Fitting a minibinder to an ArsR-type helix-turn-helix protein

How does a small helical protein cover a patch of greasy side chains while accommodating the charged and polar groups around it? That is the problem posed by this site on an HTH arsR-type domain-containing protein from the Microgenomates group. Its mostly helical surface sets leucine, isoleucine, valine and phenylalanine beside lysine, glutamate and serine.

Target sequence: MSFFLKILSEENRLRLLKELSKKENCVCDLVKSTKLSQSLISHHIADLKDFGLIKGREVGPRTYYSLTRKGQKVVQILGEVEV

Starting binder, 70 residues: MSLKDIVDYFINKLKDYEKVYKKLKELEEEAENNPDYKFVAMVIFAILAKVNPELYEEAEKFMEEFEEEQ

In silico complex, binder last:
């Protein structure tokens, strides 16, 4: 089974998308809000970026991440299935 | 069968989730203009994982067969 089909089934990636729907975040912000390790967040961010769900904006030594249009649609649609 | 055909099949299985179905049809229309059916499939799998594990397993089988035909 292709990994791309499971990108959104992983709970930590969904948590990151939810945080990014609230505001732009660097990795350090996401560490604080999710309590996930920096290395785990960095791997999920790379995957989310590769599949076009988030984009980065470089500000000095930091990269700030936000949702793309596709990422926004994902969060919107998955919000409709919350019970 | 094509990825579009698989997407069409599972969107139709989600008709009873009216708001989700409506949003998925919008994504499918956009995919027809810019053929990004992988994204639509990704969203479908995320939805099925939450609402219908049996259909999720069926979707896994369809995608395994699709990938073997590539």
């Amino acid at each position: 089974m292709s990994f791309f089909l499971k990108i959104l089934s992983e709970e930590n990636r969904l948590r990151l998308l939810k945080e990014l729907s609230k505001k732009e975040n660097c990795v350090c912000d996401l560490v604080k809000s999710t309590k996930l390790s920096q290395s785990l967040i960095s791997h999920h961010i790379a995957d989310l970026k590769d599949f076009g769900l988030i984009k980065g904006r470089e500000v000095g030594p930091r990269t700030y991440y936000s949702l793309t249009r596709k990422g926004q649609k994902v969060v919107q649609i998955l919000g409709e299935v919350e019970v | 069968m094509s990825l579009k055909d698989i997407v069409d099949y599972f969107i139709n299985k989600l008709k009873d989730y009216e708001k989700v179905y409506k949003k998925l049809k919008e994504l499918e229309e956009e995919a027809e203009n810019n053929p990004d059916y992988k994204f639509v499939a990704m969203v479908i799998f995320a939805i099925l994982a939450k609402v219908n594990p049996e259909l999720y397993e069926e979707a896994e089988k369809f995608m395994e067969e699709f990938e073997e035909e590539q």

All structures and binding outcomes here come from computed models of the complex, and none is measured.

At the start, binder helix 2 lies along the target from K73 to V81, helix 3 covers hydrophobic target residues including L5, L8, L53 and I77, and helix 4 meets the target's N-terminus. Each mutant is made from, and compared with, the best design so far, called the incumbent.

1. K23->L is likely, relative to the incumbent, very detrimental to binding. On binder helix 2, K23 rests against target Q76 and I77, whereas the mutant cannot be placed reliably on the target. Leucine removes a charge but could plausibly suit an isoleucine neighbor, so the contacts do not explain the loss.

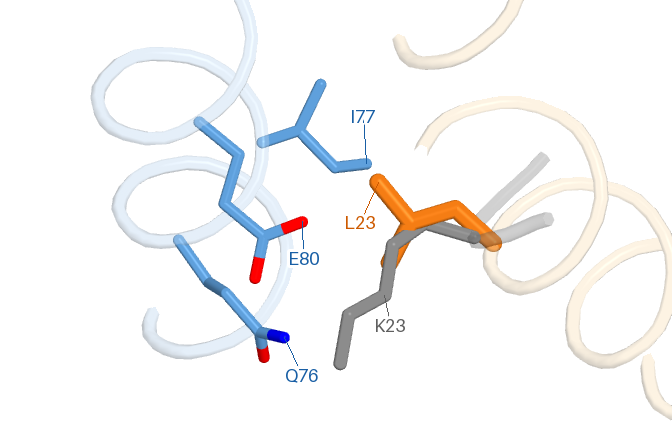
Binder K23->L, with the old side chain in gray, the new one in orange, and target Q76, I77 and E80 in blue. Only one of the repeated predictions is pictured each time, with dashes for its possible hydrogen bonds; the text counts only contacts that most of the models share.

2. The V43->E mutant probably binds much less strongly. V43, on binder helix 3, sits against target I77, and with glutamate no dependable complex emerges. The likely cost is that of burying a carboxylate against a hydrocarbon side chain.

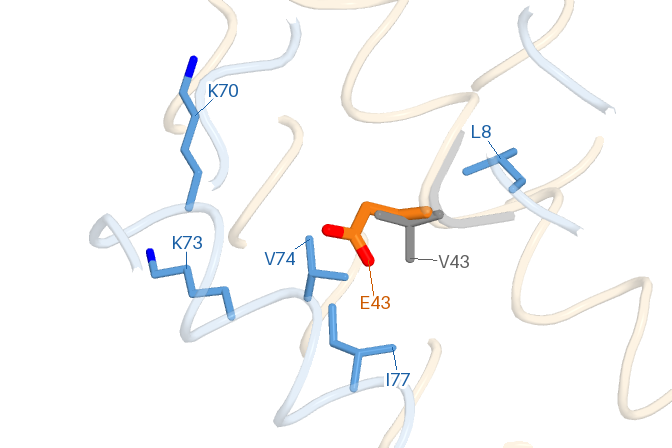
Binder V43->E with target L8, K70, K73, V74 and I77.

3. F45->H is predicted to weaken binding greatly. The phenyl ring on binder helix 3 covers target M1 and L5, while the mutant's placement is uncertain. Histidine keeps a ring, but a smaller, more polar one that presumably suits these greasy partners poorly.

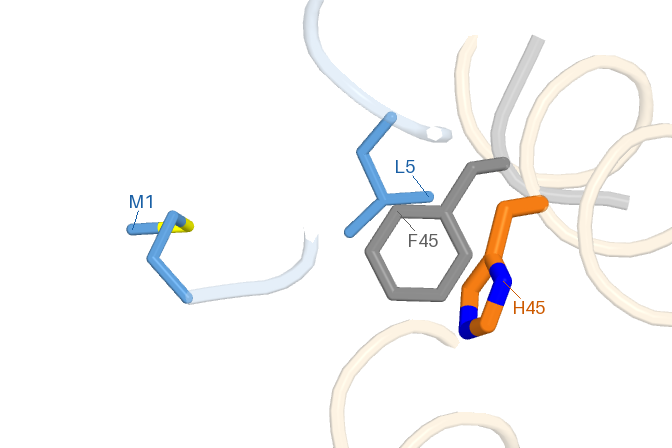
Binder F45->H with target M1 and L5.

4. If I had to sum up the prediction for I47->V in a word, it'd be better. On binder helix 3, I47 presses against target I77 and V81; valine, one carbon smaller, only grazes these and L78. Binder K50 also gains a contact with target L78, so the trim may let the helix settle more comfortably. This mutant becomes the incumbent.

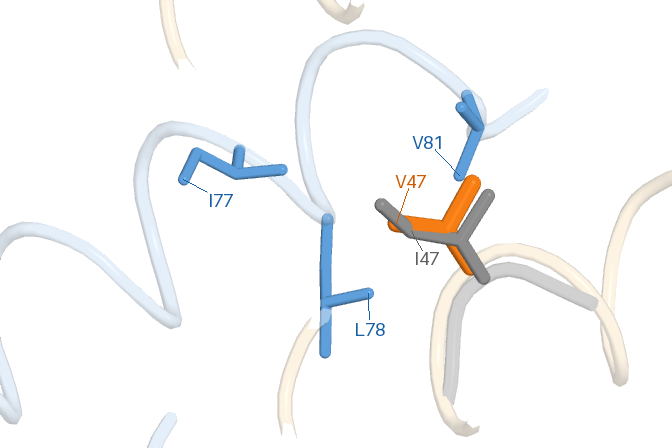
Binder I47->V with target I77, L78 and V81.

5. A46->G is likely beneficial for binding. The alanine on binder helix 3 meets target L8 and L78, whereas glycine only brushes them and S9. Binder K50 loses its contact with target L78, but binder L24, V47 and A49 now engage target I77, L78 and S9, respectively. Glycine usually costs helix stability, yet here removing a methyl group seems to let the surrounding surfaces close together. G46 joins V47 in the incumbent.

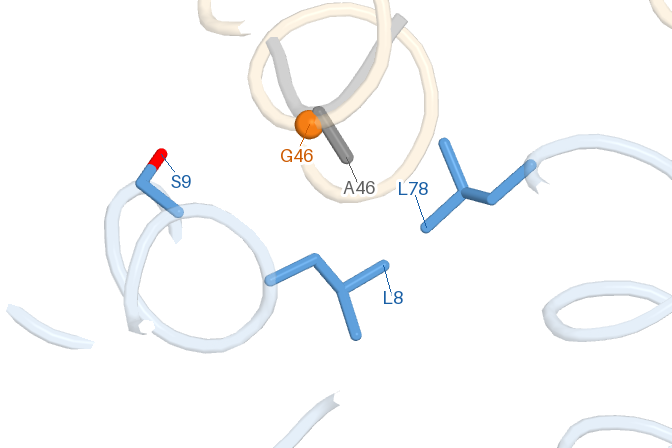
Binder A46->G with target L8, S9 and L78.

6. The mutant combining F39->W, M42->F and V43->H probably binds far less strongly. All three lie on binder helix 3: F39 contacts target L53, K70 and V74, M42 contacts target F4, I7, L8 and F51, and V43 contacts target I77. The mutant has no trustworthy docked arrangement. Three bulkier side chains may overcrowd the center of the interface, though no single one can be blamed.

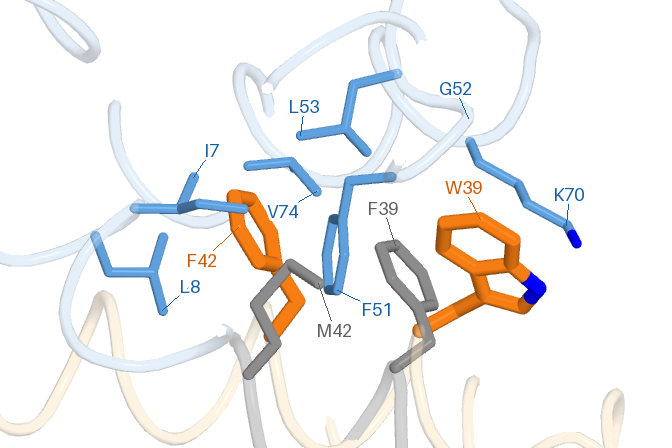
Binder M42->F and F39->W with target I7, L8, F51, G52, L53, K70 and V74.

7. L27->T is expected to weaken binding. At this position on binder helix 2, leucine and threonine both make only glancing contact with target K73 and I77, so the contacts offer little explanation. Threonine's lower helix propensity is one possible cause.

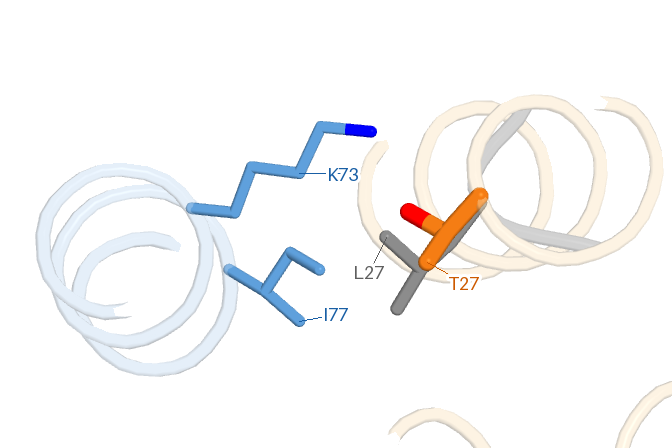
Binder L27->T with target K73 and I77.

8. Summed up briefly, the prediction for L24->M, F39->Y and Y56->N together is far worse. In the incumbent, L24 meets target I77, F39 nestles among target L53, K70 and V74, and Y56 on helix 4 skims target M1, K6 and S9. The mutant yields no reliable complex. Burying a tyrosine hydroxyl could be costly, but that effect cannot be separated from the other two mutations.

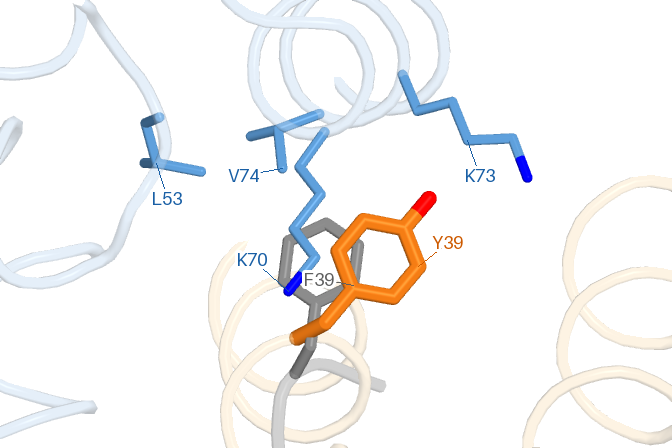
Binder F39->Y with target L53, K70, K73 and V74.

9. L24->V is likely detrimental to binding. Leucine reaches from binder helix 2 to target I77, which the shorter valine hardly meets. Binder K19 also loses target E80, and new contacts from binder Y56 and E67 to target S9 and S2 apparently fail to compensate. Reach seems to matter here.

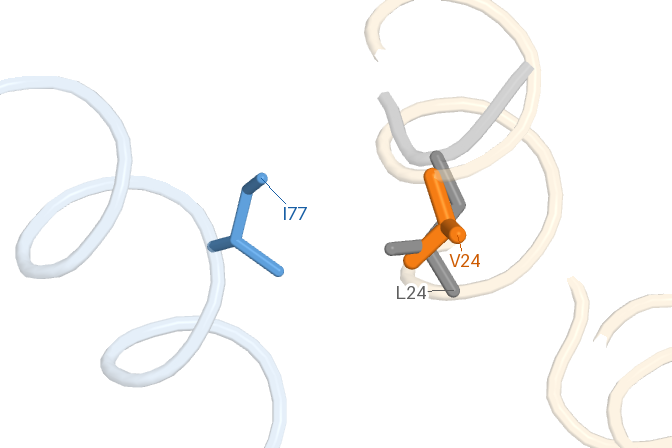
Binder L24->V with target I77.

10. The F39->D mutant probably binds much less strongly. Aspartate stays against target K70 and forms a salt bridge with it, but gives up the ring's contacts with target L53 and V74. The losses spread: binder L24 parts from target I77, binder M42 parts from target F4, and binder D36 loses its own bridge to target K70. In effect, one salt bridge replaces another while a likely hydrophobic anchor disappears.

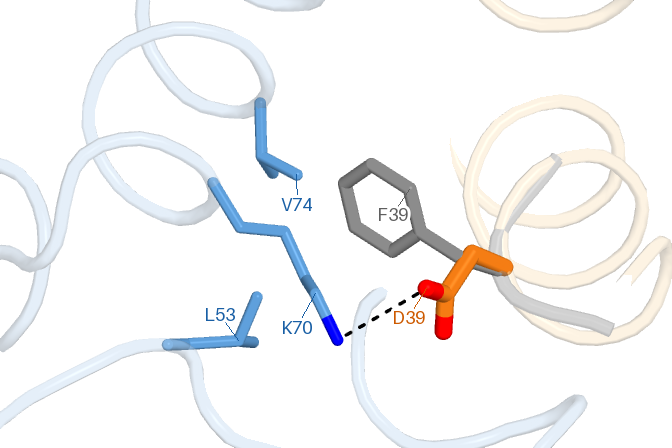
Binder F39->D with target L53, K70 and V74.

11. K23->L, N34->E and K38->E together are predicted to strengthen binding. In the incumbent, K23 contacts target I77 and forms a salt bridge with target E80; leucine instead lies against target Q76 and I77. On binder helix 3, position 34 has no lasting target contact before or after, and position 38 keeps target F4. The binder becomes more negative, which may suit the site's lysines. K23->L fares badly alone in mutant 1, but here it has two companion mutations and a background containing G46 and V47. Its effect may depend on that context, and no one mutation earns the credit. All three enter the incumbent.

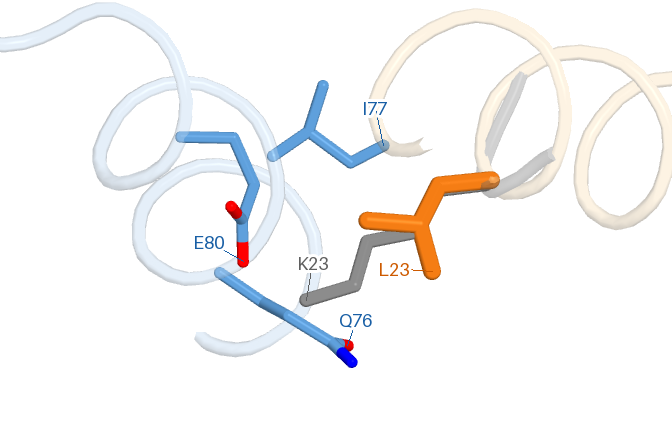
Binder K23->L with target Q76, I77 and E80.

12. In a word, the computed verdict on E67->S is worse. E67, on binder helix 4, leans on target M1 and hydrogen bonds to both the backbone and side chain of target S2. Serine keeps none of these contacts, probably because it is too short to span the gap.

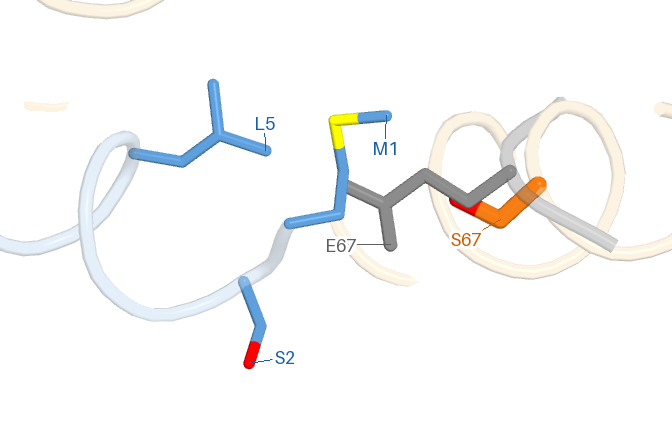
Binder E67->S with target M1, S2 and L5.

13. E38->L is likely neutral for binding. Glutamate on binder helix 3 rests against target F4, while leucine makes only light contact with target F4 and L5. Extra hydrophobicity seems to buy nothing without a closer fit, and the incumbent keeps E38.

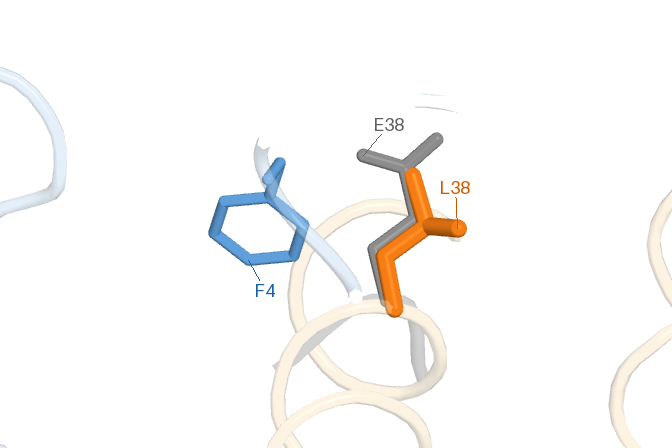
Binder E38->L with target F4.

14. The K19->R mutant probably binds about as strongly as the incumbent. Both side chains reach from binder helix 2 to target E80, and arginine adds a salt bridge. Such pairs compete with water, which may explain why this one brings no clear gain. K19 stays.

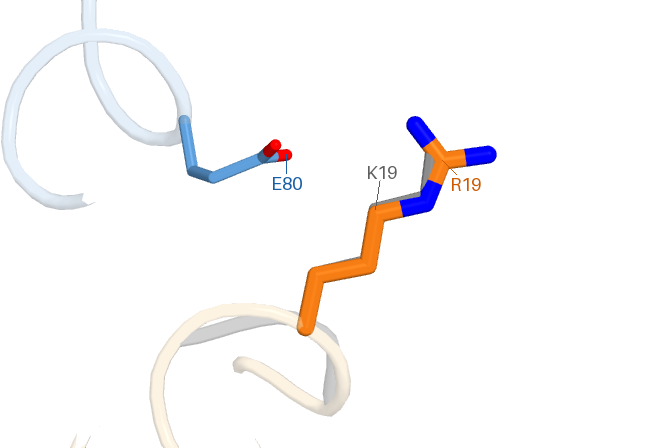
Binder K19->R with target E80.

15. F45->L weakens modelled binding. Leucine retains the contacts with target M1 and L5, and binder E60 gains one with target K6, so lost partners do not account for the result. Taken with the larger drop for histidine, it suggests that this position benefits from both hydrophobicity and a broad ring surface.

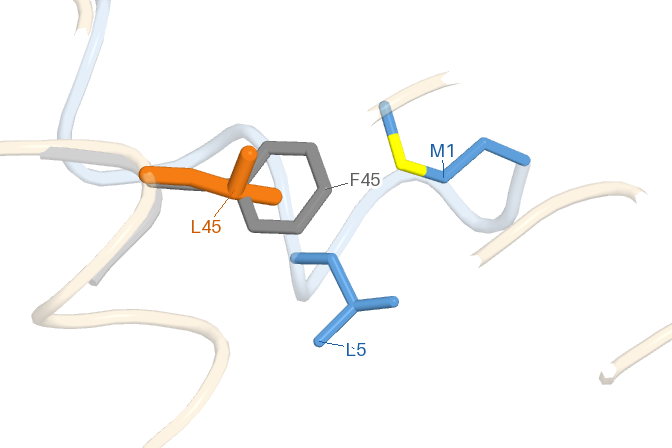
Binder F45->L with target M1 and L5.

16. If I had to sum up the prediction for V20->R, G46->F and E67->S together, it'd be much worse. In the incumbent, V20 contacts target E80, G46 lies just within reach of target L8 and L78, and E67 holds target M1 and S2. The mutant cannot be docked with any certainty. E67->S is already unfavorable alone, and a ring at position 46 may wedge the surfaces apart, but neither G46->F nor V20->R is tested separately.

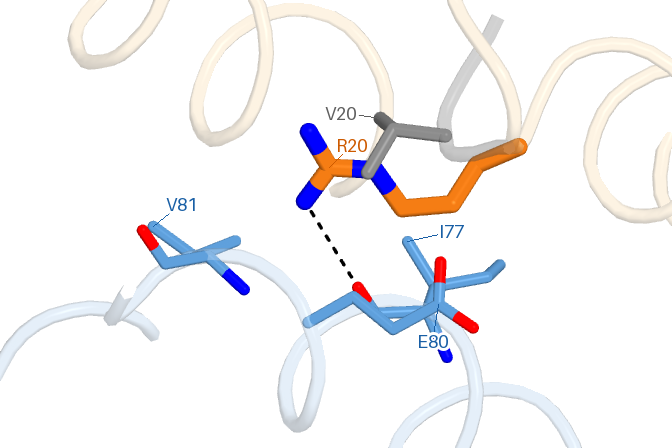
Binder V20->R with target I77, E80 and V81.

The best design overall is mutant 11, which carries K23->L, N34->E, K38->E, A46->G and I47->V. It is predicted to bind far better than the starting design, and its interface is modelled with confidence.

Final sequence: MSLKDIVDYFINKLKDYEKVYKLLKELEEEAENEPDYEFVAMVIFGVLAKVNPELYEEAEKFMEEFEEEQ

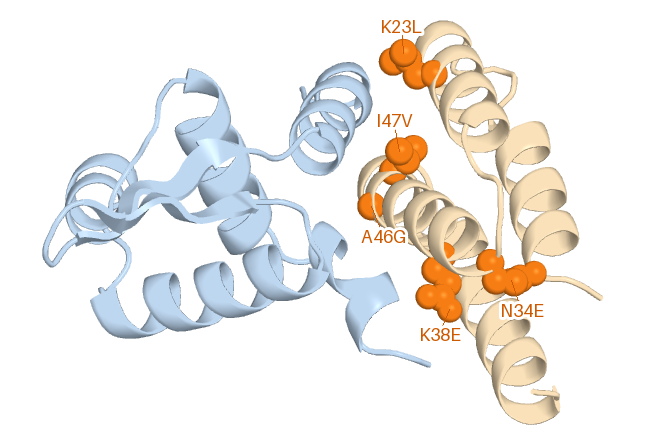
The whole final complex, with the target in pale blue, the binder in pale orange, and side chains that differ from the start as orange spheres.

For this target, the predictions favor a hydrophobic face on binder helix 3: F39 against target L53, K70 and V74, M42 against target F4, I7, L8 and L53, V43 against target I77, and F45 over target M1 and L5. Beside these, near target L8 and L78, they favor smaller residues, with glycine at binder position 46 and valine at 47.

On the flanks, the models prefer leucine to the shorter, beta-branched replacements tried at binder positions 24 and 27, and a glutamate at 67 long enough to hydrogen bond with target S2. Binder L23, E34 and E38 are supported only as a set, while positions 19 and 38 tolerate some change. The predictions argue against charged or polar residues at binder positions 39, 43 and 45, against enlarging several central side chains at once, and against trading a hydrophobic anchor for a salt bridge.